# A helical minibinder against YhcF

The binder covers a largely polar, arginine-rich surface of YhcF, a DNA-binding transcriptional regulator of the GntR family. Helices form one part of this surface, exposing a phenylalanine and a histidine, and a strand and its adjoining loop form the other. The binder is a 68-residue minibinder with two helices.

Target sequence: MHLLIDLDSETPIYQQIRDRMVEAIADGQLAAGAALPSTRQLAVDLAINFHTVNKAYDLLRREGIIRINRKSGAVVHPDVKQPTAEAEAAAADWRRRARTLLAEADVRGLPRQDVQNFVRTTLDRFPGRDDTGTGRPPTAPHPGTATTA

Starting binder: PSEPLLDLLEFFYYQTEMRIEYLIDFFSRPGVSEEEKEEDLREFLEFVRDFVEEFLAEMEAERRRRRQ

The predicted pose of the binder on its target:
Amino acid sequence: MHLLIDLDSETPIYQQIRDRMVEAIADGQLAAGAALPSTRQLAVDLAINFHTVNKAYDLLRREGIIRINRKSGAVVHPDVKQPTAEAEAAAADWRRRARTLLAEADVRGLPRQDVQNFVRTTLDRFPGRDDTGTGRPPTAPHPGTATTA
Amino acid sequence: PSEPLLDLLEFFYYQTEMRIEYLIDFFSRPGVSEEEKEEDLREFLEFVRDFVEEFLAEMEAERRRRRQ
Repeated sequence: MHLLIDLDSETPIYQQIRDRMVEAIADGQLAAGAALPSTRQLAVDLAINFHTVNKAYDLLRREGIIRINRKSGAVVHPDVKQPTAEAEAAAADWRRRARTLLAEADVRGLPRQDVQNFVRTTLDRFPGRDDTGTGRPPTAPHPGTATTA
Repeated sequence: PSEPLLDLLEFFYYQTEMRIEYLIDFFSRPGVSEEEKEEDLREFLEFVRDFVEEFLAEMEAERRRRRQ
């Protein structure tokens, strides 16, 4: 498993690991119940501090994205992509953060149609929960559509 | 124990074992200062403290769910 980590980013490394893991699950690269490297192995693979990886995995565990136990080690939580009571409780927080991102896009003058198209295209790449586990690969992104007059 | 509490204990066992192995390796490395060793031990202490707080919080949450 290869995670793209930007050491020069303002985003903390543990947050980047969490974000890349969430994206990999959404993209279908990591299925529910899939095995993950141990925190020690991932720290070696990424050449980063062991405690940083521990912090990332603990964040993922507390969010219900991964599960950790003695027998299987770290695995993608079996409930990912399923409607659960925990998912409903998290939706208000997600909407609040999403509202702020949409507000930023609007303030920066991003055309609203481009924002809508980005959201639609991004979601269209994620396998649906009703995809019956076909593993259909995501559609490759098209070259960027430049906004021109 | 309930499934959430059992999950926490499973996590604690897994992480404690791995962190102890890391401590042994770290203390065996040439050139590690005493300050660095103390800092790494404090990371382990913080982990244990955080686990206990989380475990107690789950116990309280279960108690509240039983009342509802």

All structures and changes in binding described here come from computation, not experiment. Each mutant is made from the parent sequence, meaning the best design so far, and compared with it. Swapped residues always belong to the binder, and the residues they touch to the target.

At the start, binder helix 1 runs from target R67 and R70, past I68 and N54, to R40, F50 and H51. Helix 2 adds contacts with target H51, R61 and R62.

## The target's helical face

The first mutant combines F11→Y, D40→N and E54→A. Binder F11 rests against target R61 and I68, D40 hydrogen-bonds to H51, and E54 forms salt bridges with R61 and R62 while lying near the like-charged D58. Predicted affinity falls. The mutant cannot be placed on the target with confidence, so contacts offer no explanation.

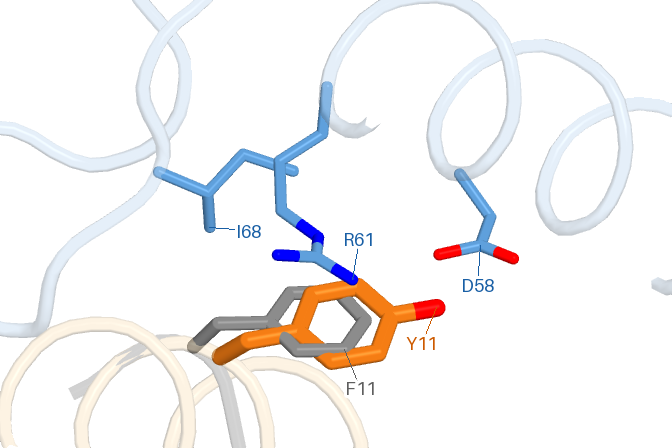
F11→Y near target D58, R61 and I68, with the old side chain gray, the new one orange and target residues blue. The close-ups each come from a single predicted structure, whose polar contacts are dashed; only those that persist from model to model count as bonds in the text.

F11→Y comes next with R19→F and Y22→H. In the parent sequence, F11 touches target R61 and I68, R19 touches F50 and N54, and Y22 touches F50 and H51. Predicted affinity rises, and all three swaps carry forward. Y11 keeps its packing and adds a hydrogen bond to target D58, F19 lies against F50 and H51, and H22 stays on F50. Binder E21 also settles against target R40. The added hydroxyl and an aromatic partner for the target's exposed rings may both help.

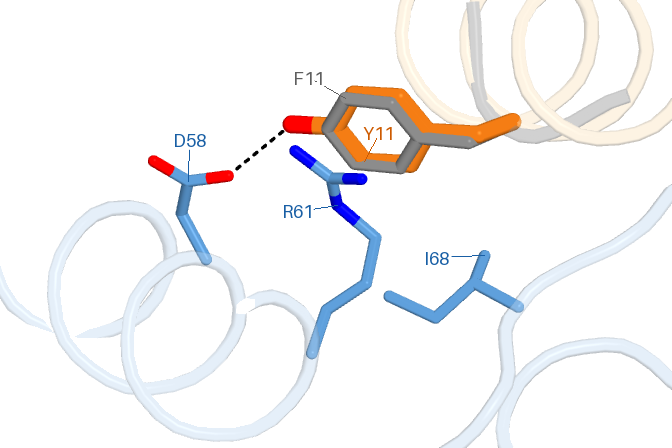
F11→Y beside target D58, R61 and I68.

M18→Q and L45→E replace a methionine that leans on target R40 and a helix 2 leucine with no lasting target contact. Predicted affinity rises again, making this the parent sequence. Q18 hydrogen-bonds to target S38 and the R40 backbone while packing against R40 and F50, and binder Q15 gains a hydrogen bond to target T39. E45 remains out of contact, so the likelier cause is the glutamine amide, which satisfies polar groups that methionine cannot.

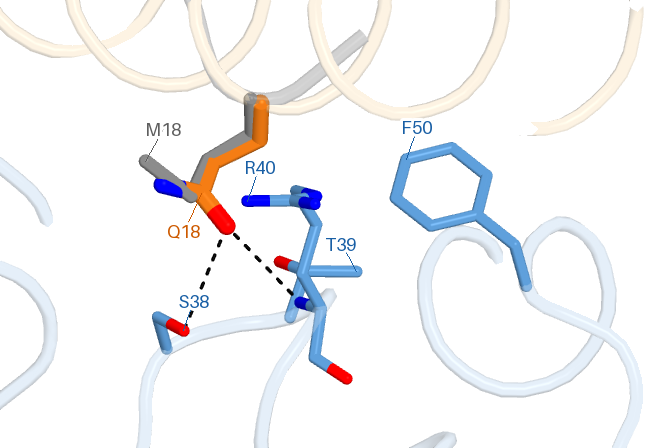
M18→Q among target S38, T39, R40 and F50.

D7→I, D40→S and D50→W each remove an aspartate. Binder D7 pairs with target R67, D40 hydrogen-bonds to H51, and D50 only grazes R62. The result is a fall in predicted affinity. W50 lies across target H51, N54 and D58, but the R67 salt bridge and the H51 hydrogen bond disappear, and binder Y11 trades target D58 for N54. The new packing apparently does not repay the disturbed polar contacts.

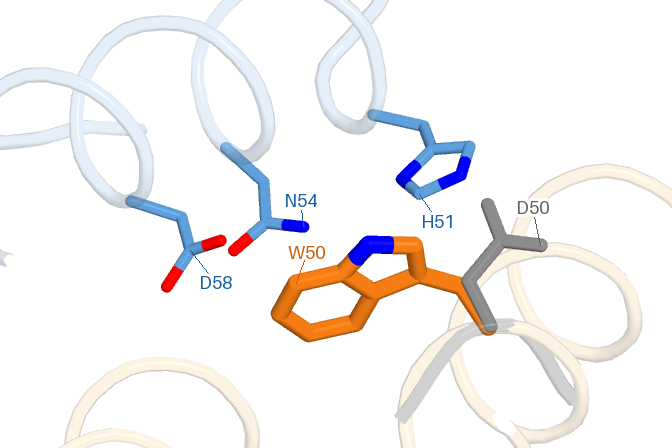
D50→W near target H51, N54 and D58, with the old binder laid onto the new pose.

## Target R40, H51 and the R70 loop

In the mutant with L8→F, E21→P and E43→D, the outgoing L8 brushes target R61, E21 forms a salt bridge with R40, and E43 rests on H51. Predicted affinity falls steeply. D43 still meets H51, but F8 has no stable contact, P21 hardly reaches R40, and binder Q18 loses its bond to target S38. Proline lacks a backbone amide hydrogen and may distort helix 1.

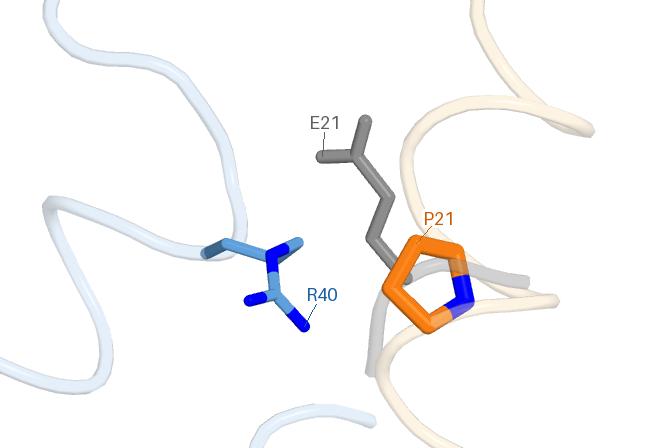
E21→P next to target R40.

Y14→K and Q18→G change the middle of helix 1, where Y14 lies on target I68, N69 and G73 and Q18 bonds to S38 and the R40 backbone. There is a large fall in predicted affinity. K14 reaches target I68, N69 and R70, G18 merely skims F50, and binder E10 loses its salt bridge with R70. A positive charge beside arginine and the missing amide are both plausible costs.

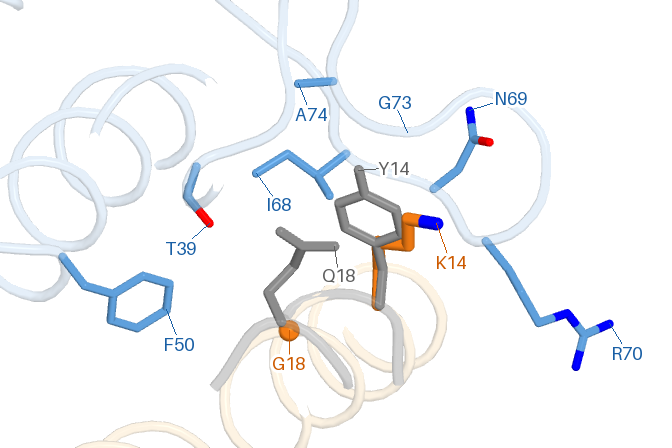
Y14→K and Q18→G with target T39, F50, I68, N69, R70 and G73.

E21→L and E43→R replace the glutamate paired with target R40 and the one resting on H51. Predicted affinity holds about level, and the parent sequence stays. L21 and R43 pack against the same partners as before, which suggests that the salt bridge at position 21 is dispensable if contact with R40 remains.

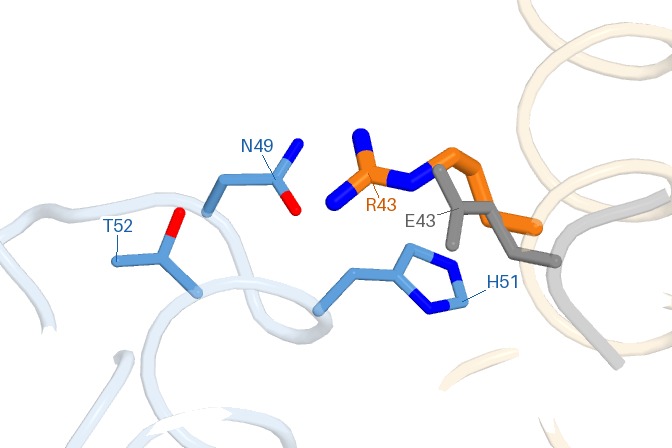
E43→R near target N49, H51 and T52.

Y13→W, E21→F and D40→Y put new rings where Y13 touches target R70, E21 pairs with R40 and D40 bonds to H51. Predicted affinity falls sharply. W13 keeps its partner, but F21 scarcely meets R40 and Y40 has no steady contact. The links from binder D7 to target R67 and from Y11 to D58 also go, so the added bulk may shift the whole binder.

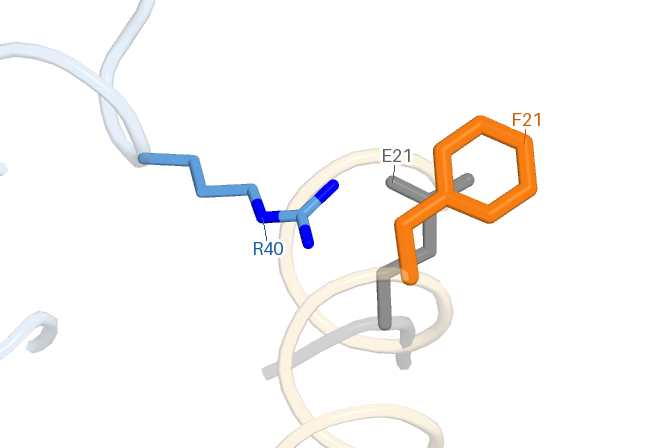
E21→F next to target R40.

D40→N, E43→M and F47→W all lie in helix 2, where D40 and E43 contact target H51 and F47 just reaches N54. Here predicted affinity rises, and the three swaps join the parent sequence. Little changes in the contacts: N40 still hydrogen-bonds to H51, M43 packs against it, and W47 only grazes N54. Neutral side chains may be cheaper to bury around the histidine, but no single swap can be credited.

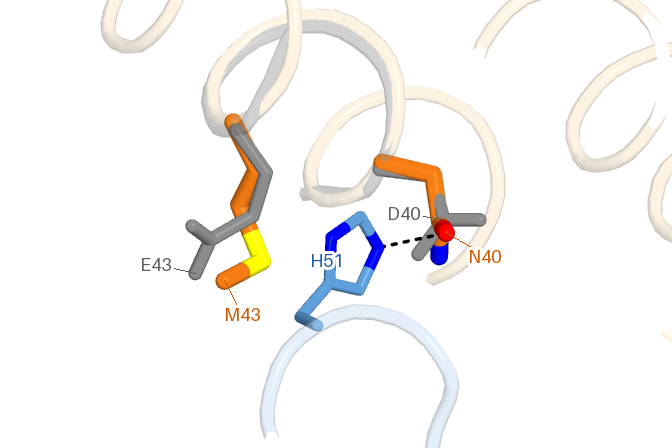
D40→N and E43→M around target H51.

## The centre of the site and its flanks

Q15→V and E21→D shorten two side chains: Q15 hydrogen-bonds to target T39 and N54, and E21 pairs with R40. Predicted affinity falls with this pair. V15 makes only glancing contact with N54, and D21 touches R40 without a salt bridge. Since the earlier mutant with L21 tolerates losing that bridge, the missing glutamine bonds are the likelier cause.

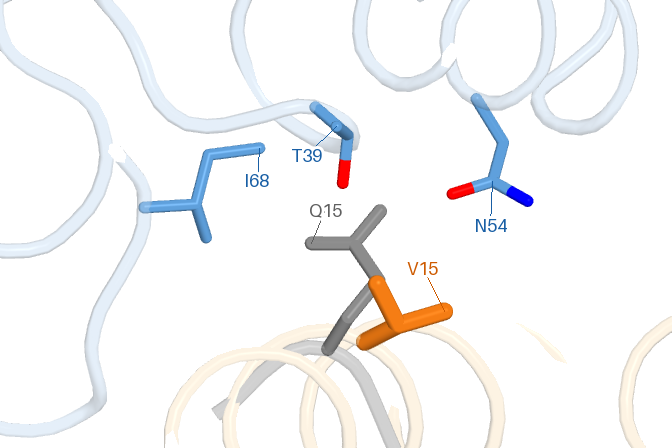
Q15→V among target T39, N54 and I68.

E21→G removes the side chain paired with target R40, while R63→L alters a residue with no steady target contact. A steep fall in predicted affinity follows. G21 is almost clear of R40, and L63 stays out of contact. Binder D25 picks up a salt bridge with R40, but D7 loses target R67 and Y14 loses N69 and R70. Glycine's flexibility may loosen helix 1.

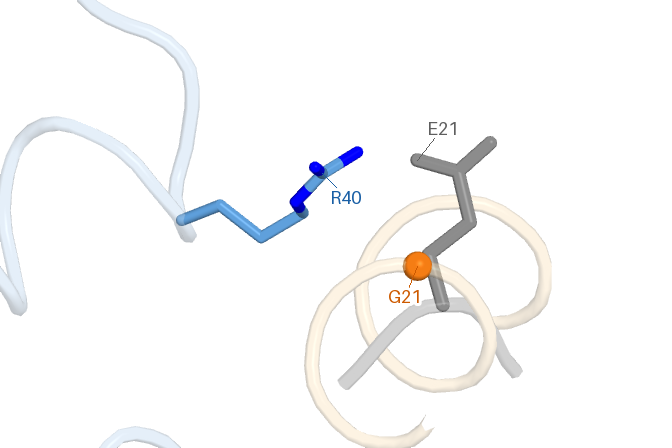
E21→G next to target R40.

The next swaps are Q15→K, F19→Y and E54→D. Binder Q15 bonds to target T39 and N54, F19 lies on F50 and H51, and E54 pairs with R61 and touches R62. Predicted affinity falls a long way. Locally the contacts look attractive: K15 keeps the hydrogen bonds and pairs with target D58, and Y19 adds a bond to H51. However, the shorter D54 loses R61, and binder D7 and E10 lose links to target R67, N69 and R70. These losses may outweigh the gains.

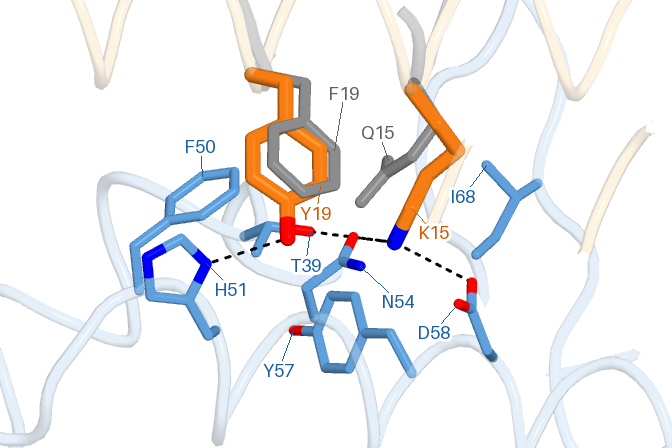
Q15→K and F19→Y with target T39, F50, H51, N54 and D58.

Y14→E and Q18→T replace the ring spanning target I68, N69, R70 and G73 and the amide bonded to S38 and the R40 backbone. Predicted affinity falls heavily. No reliable binding arrangement emerges, so any reason is conjecture, though glutamate lacks the ring's flat surface and threonine lacks glutamine's reach.

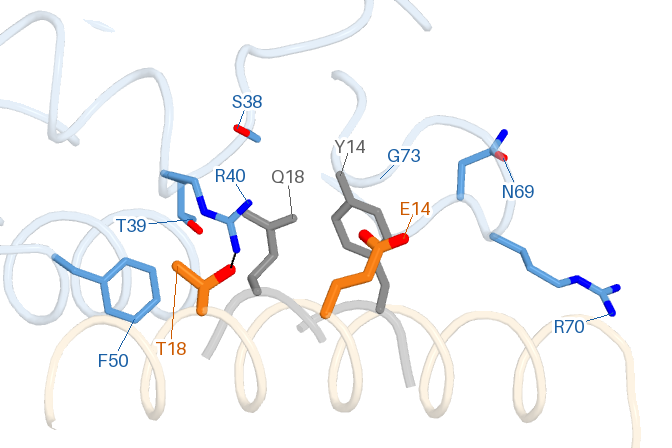
Y14→E and Q18→T with target S38, R40, F50, N69, R70 and G73.

E10→Q and E21→S neutralize two acids. E10 touches target N69 and holds R70 by a salt bridge and a bond to its backbone, while E21 pairs with R40. Predicted affinity is essentially unchanged, and the parent sequence is kept. Q10 packs only against N69, and S21 still touches R40. These salt bridges may add little, perhaps because water competes for the charges.

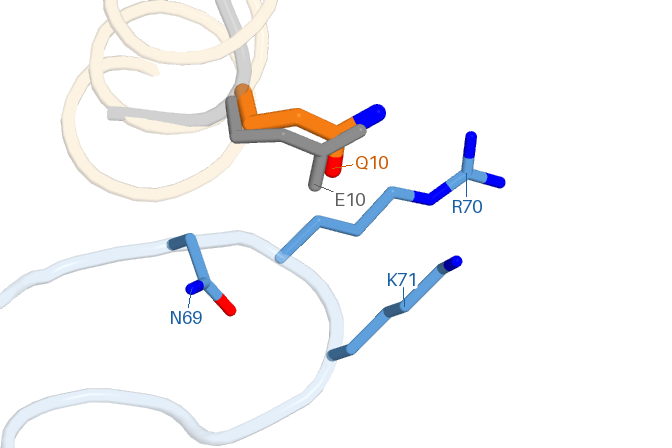
E10→Q beside target N69, R70 and K71.

## From target F50 to the strand

Q15→S, F19→L and M43→E act where Q15 bonds to target T39 and N54, F19 covers F50 and H51, and M43 rests on H51. The fall in predicted affinity is large. S15 hardly reaches N54, L19 keeps only F50, and E43 still touches H51. Shorter side chains at 15 and 19 probably fit less closely, and the restored charge at 43 may add to the cost.

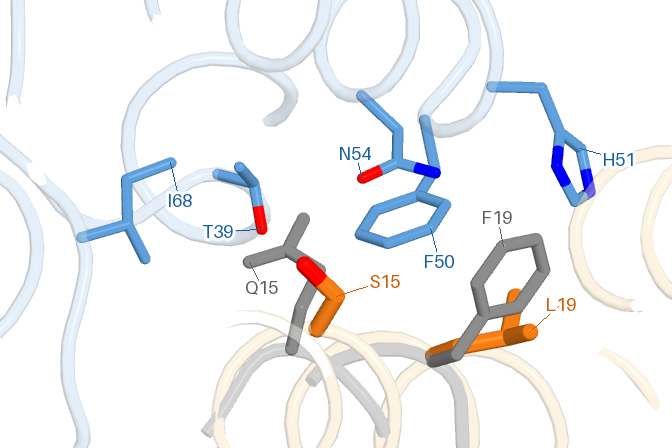
Q15→S and F19→L with target T39, F50, H51 and N54.

D7→L and H22→N change opposite ends of helix 1, where D7 pairs with target R67 and H22 sits on F50. This mutant's predicted affinity falls. N22 retains the F50 contact, but L7 only brushes R67 and I68, and binder E10 loses its salt bridge with target R70. As with isoleucine at position 7, losing the acid opposite R67 is a plausible cause.

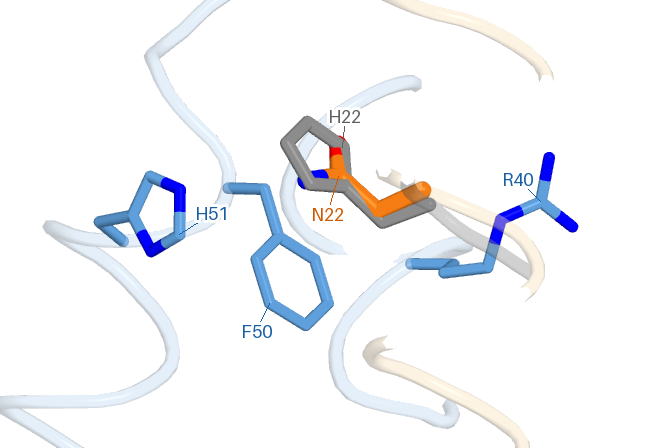
H22→N near target R40, F50 and H51.

With Y11→H and H22→A, the outgoing tyrosine bonds to target D58 and lies on R61 and I68, and the outgoing histidine touches F50. Predicted affinity falls markedly. H11 keeps the packing but bonds to R61 instead of D58, A22 still meets F50, and binder N40 loses target H51. The shorter ring at 11 may be unable to reach D58, though the swap at 22 could also contribute.

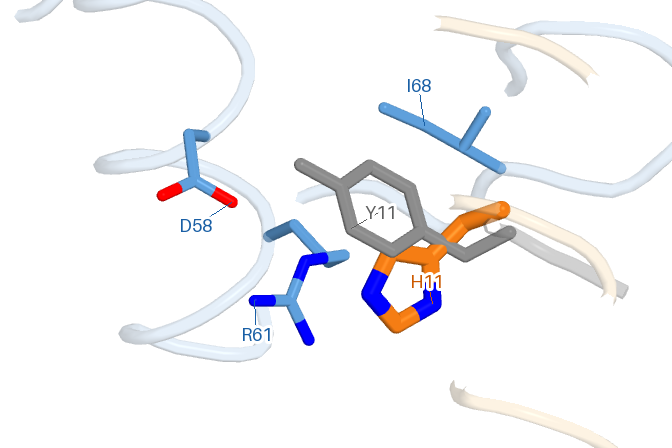
Y11→H beside target D58, R61 and I68.

Y14→E and F19→M remove two rings, one lying on target I68, N69, R70 and G73, the other on F50 and H51. Predicted affinity falls far below that of the parent sequence. The modelled complex is too uncertain to show new contacts. Every mutant lacking Y14 fares much worse, which points to that ring, although each carries another swap too.

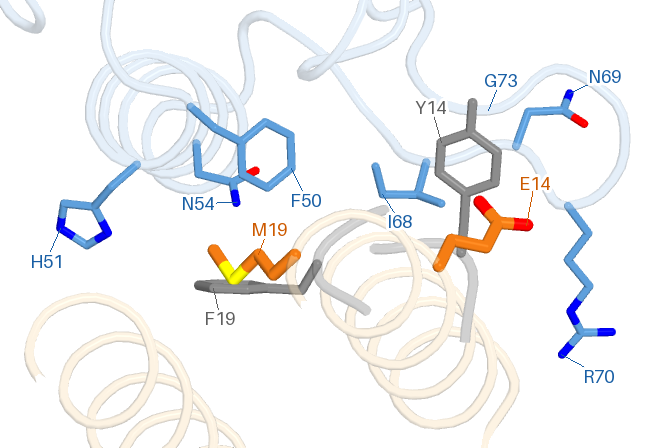
Y14→E and F19→M with target F50, H51, I68, N69, R70 and G73.

## The whole interface

The best design carries F11→Y, M18→Q, R19→F, Y22→H, D40→N, E43→M, L45→E and F47→W. Its predicted affinity is far above that of the start, and its interface is modelled with confidence.

Final binder: PSEPLLDLLEYFYYQTEQFIEHLIDFFSRPGVSEEEKEENLRMFEEWVRDFVEEFLAEMEAERRRRRQ

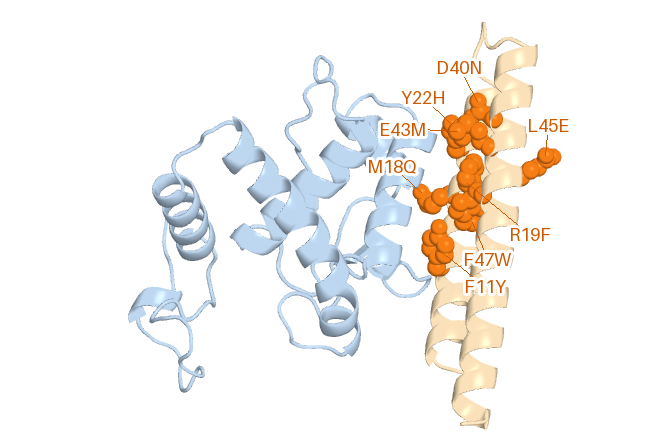
The final complex, with the target pale blue, the binder pale orange and side chains that differ from the start as orange spheres.

The predictions favor an interface carried by helix 1, with aromatic rings and long, neutral hydrogen-bonding side chains along one face. Because the swaps come in groups, each position's preference is an inference. The favored rings are Y11 against target D58, R61 and I68, Y14 on I68 and the following loop, and F19 on F50 and H51. Among them, Q15 reaches target T39 and N54, and Q18 reaches S38 and the R40 backbone.

Around this core, the predictions favor binder D7 and E54 opposite target R67 and R61, and neutral N40 and M43 beside target H51. The charges at binder positions 10 and 21 appear optional. Swaps to avoid are those that put proline, glycine or a bulky ring at 21, a charge at 14 or 15, a shorter side chain at 11, 15 or 18, a non-aromatic residue at 19, or a hydrophobic one at 7.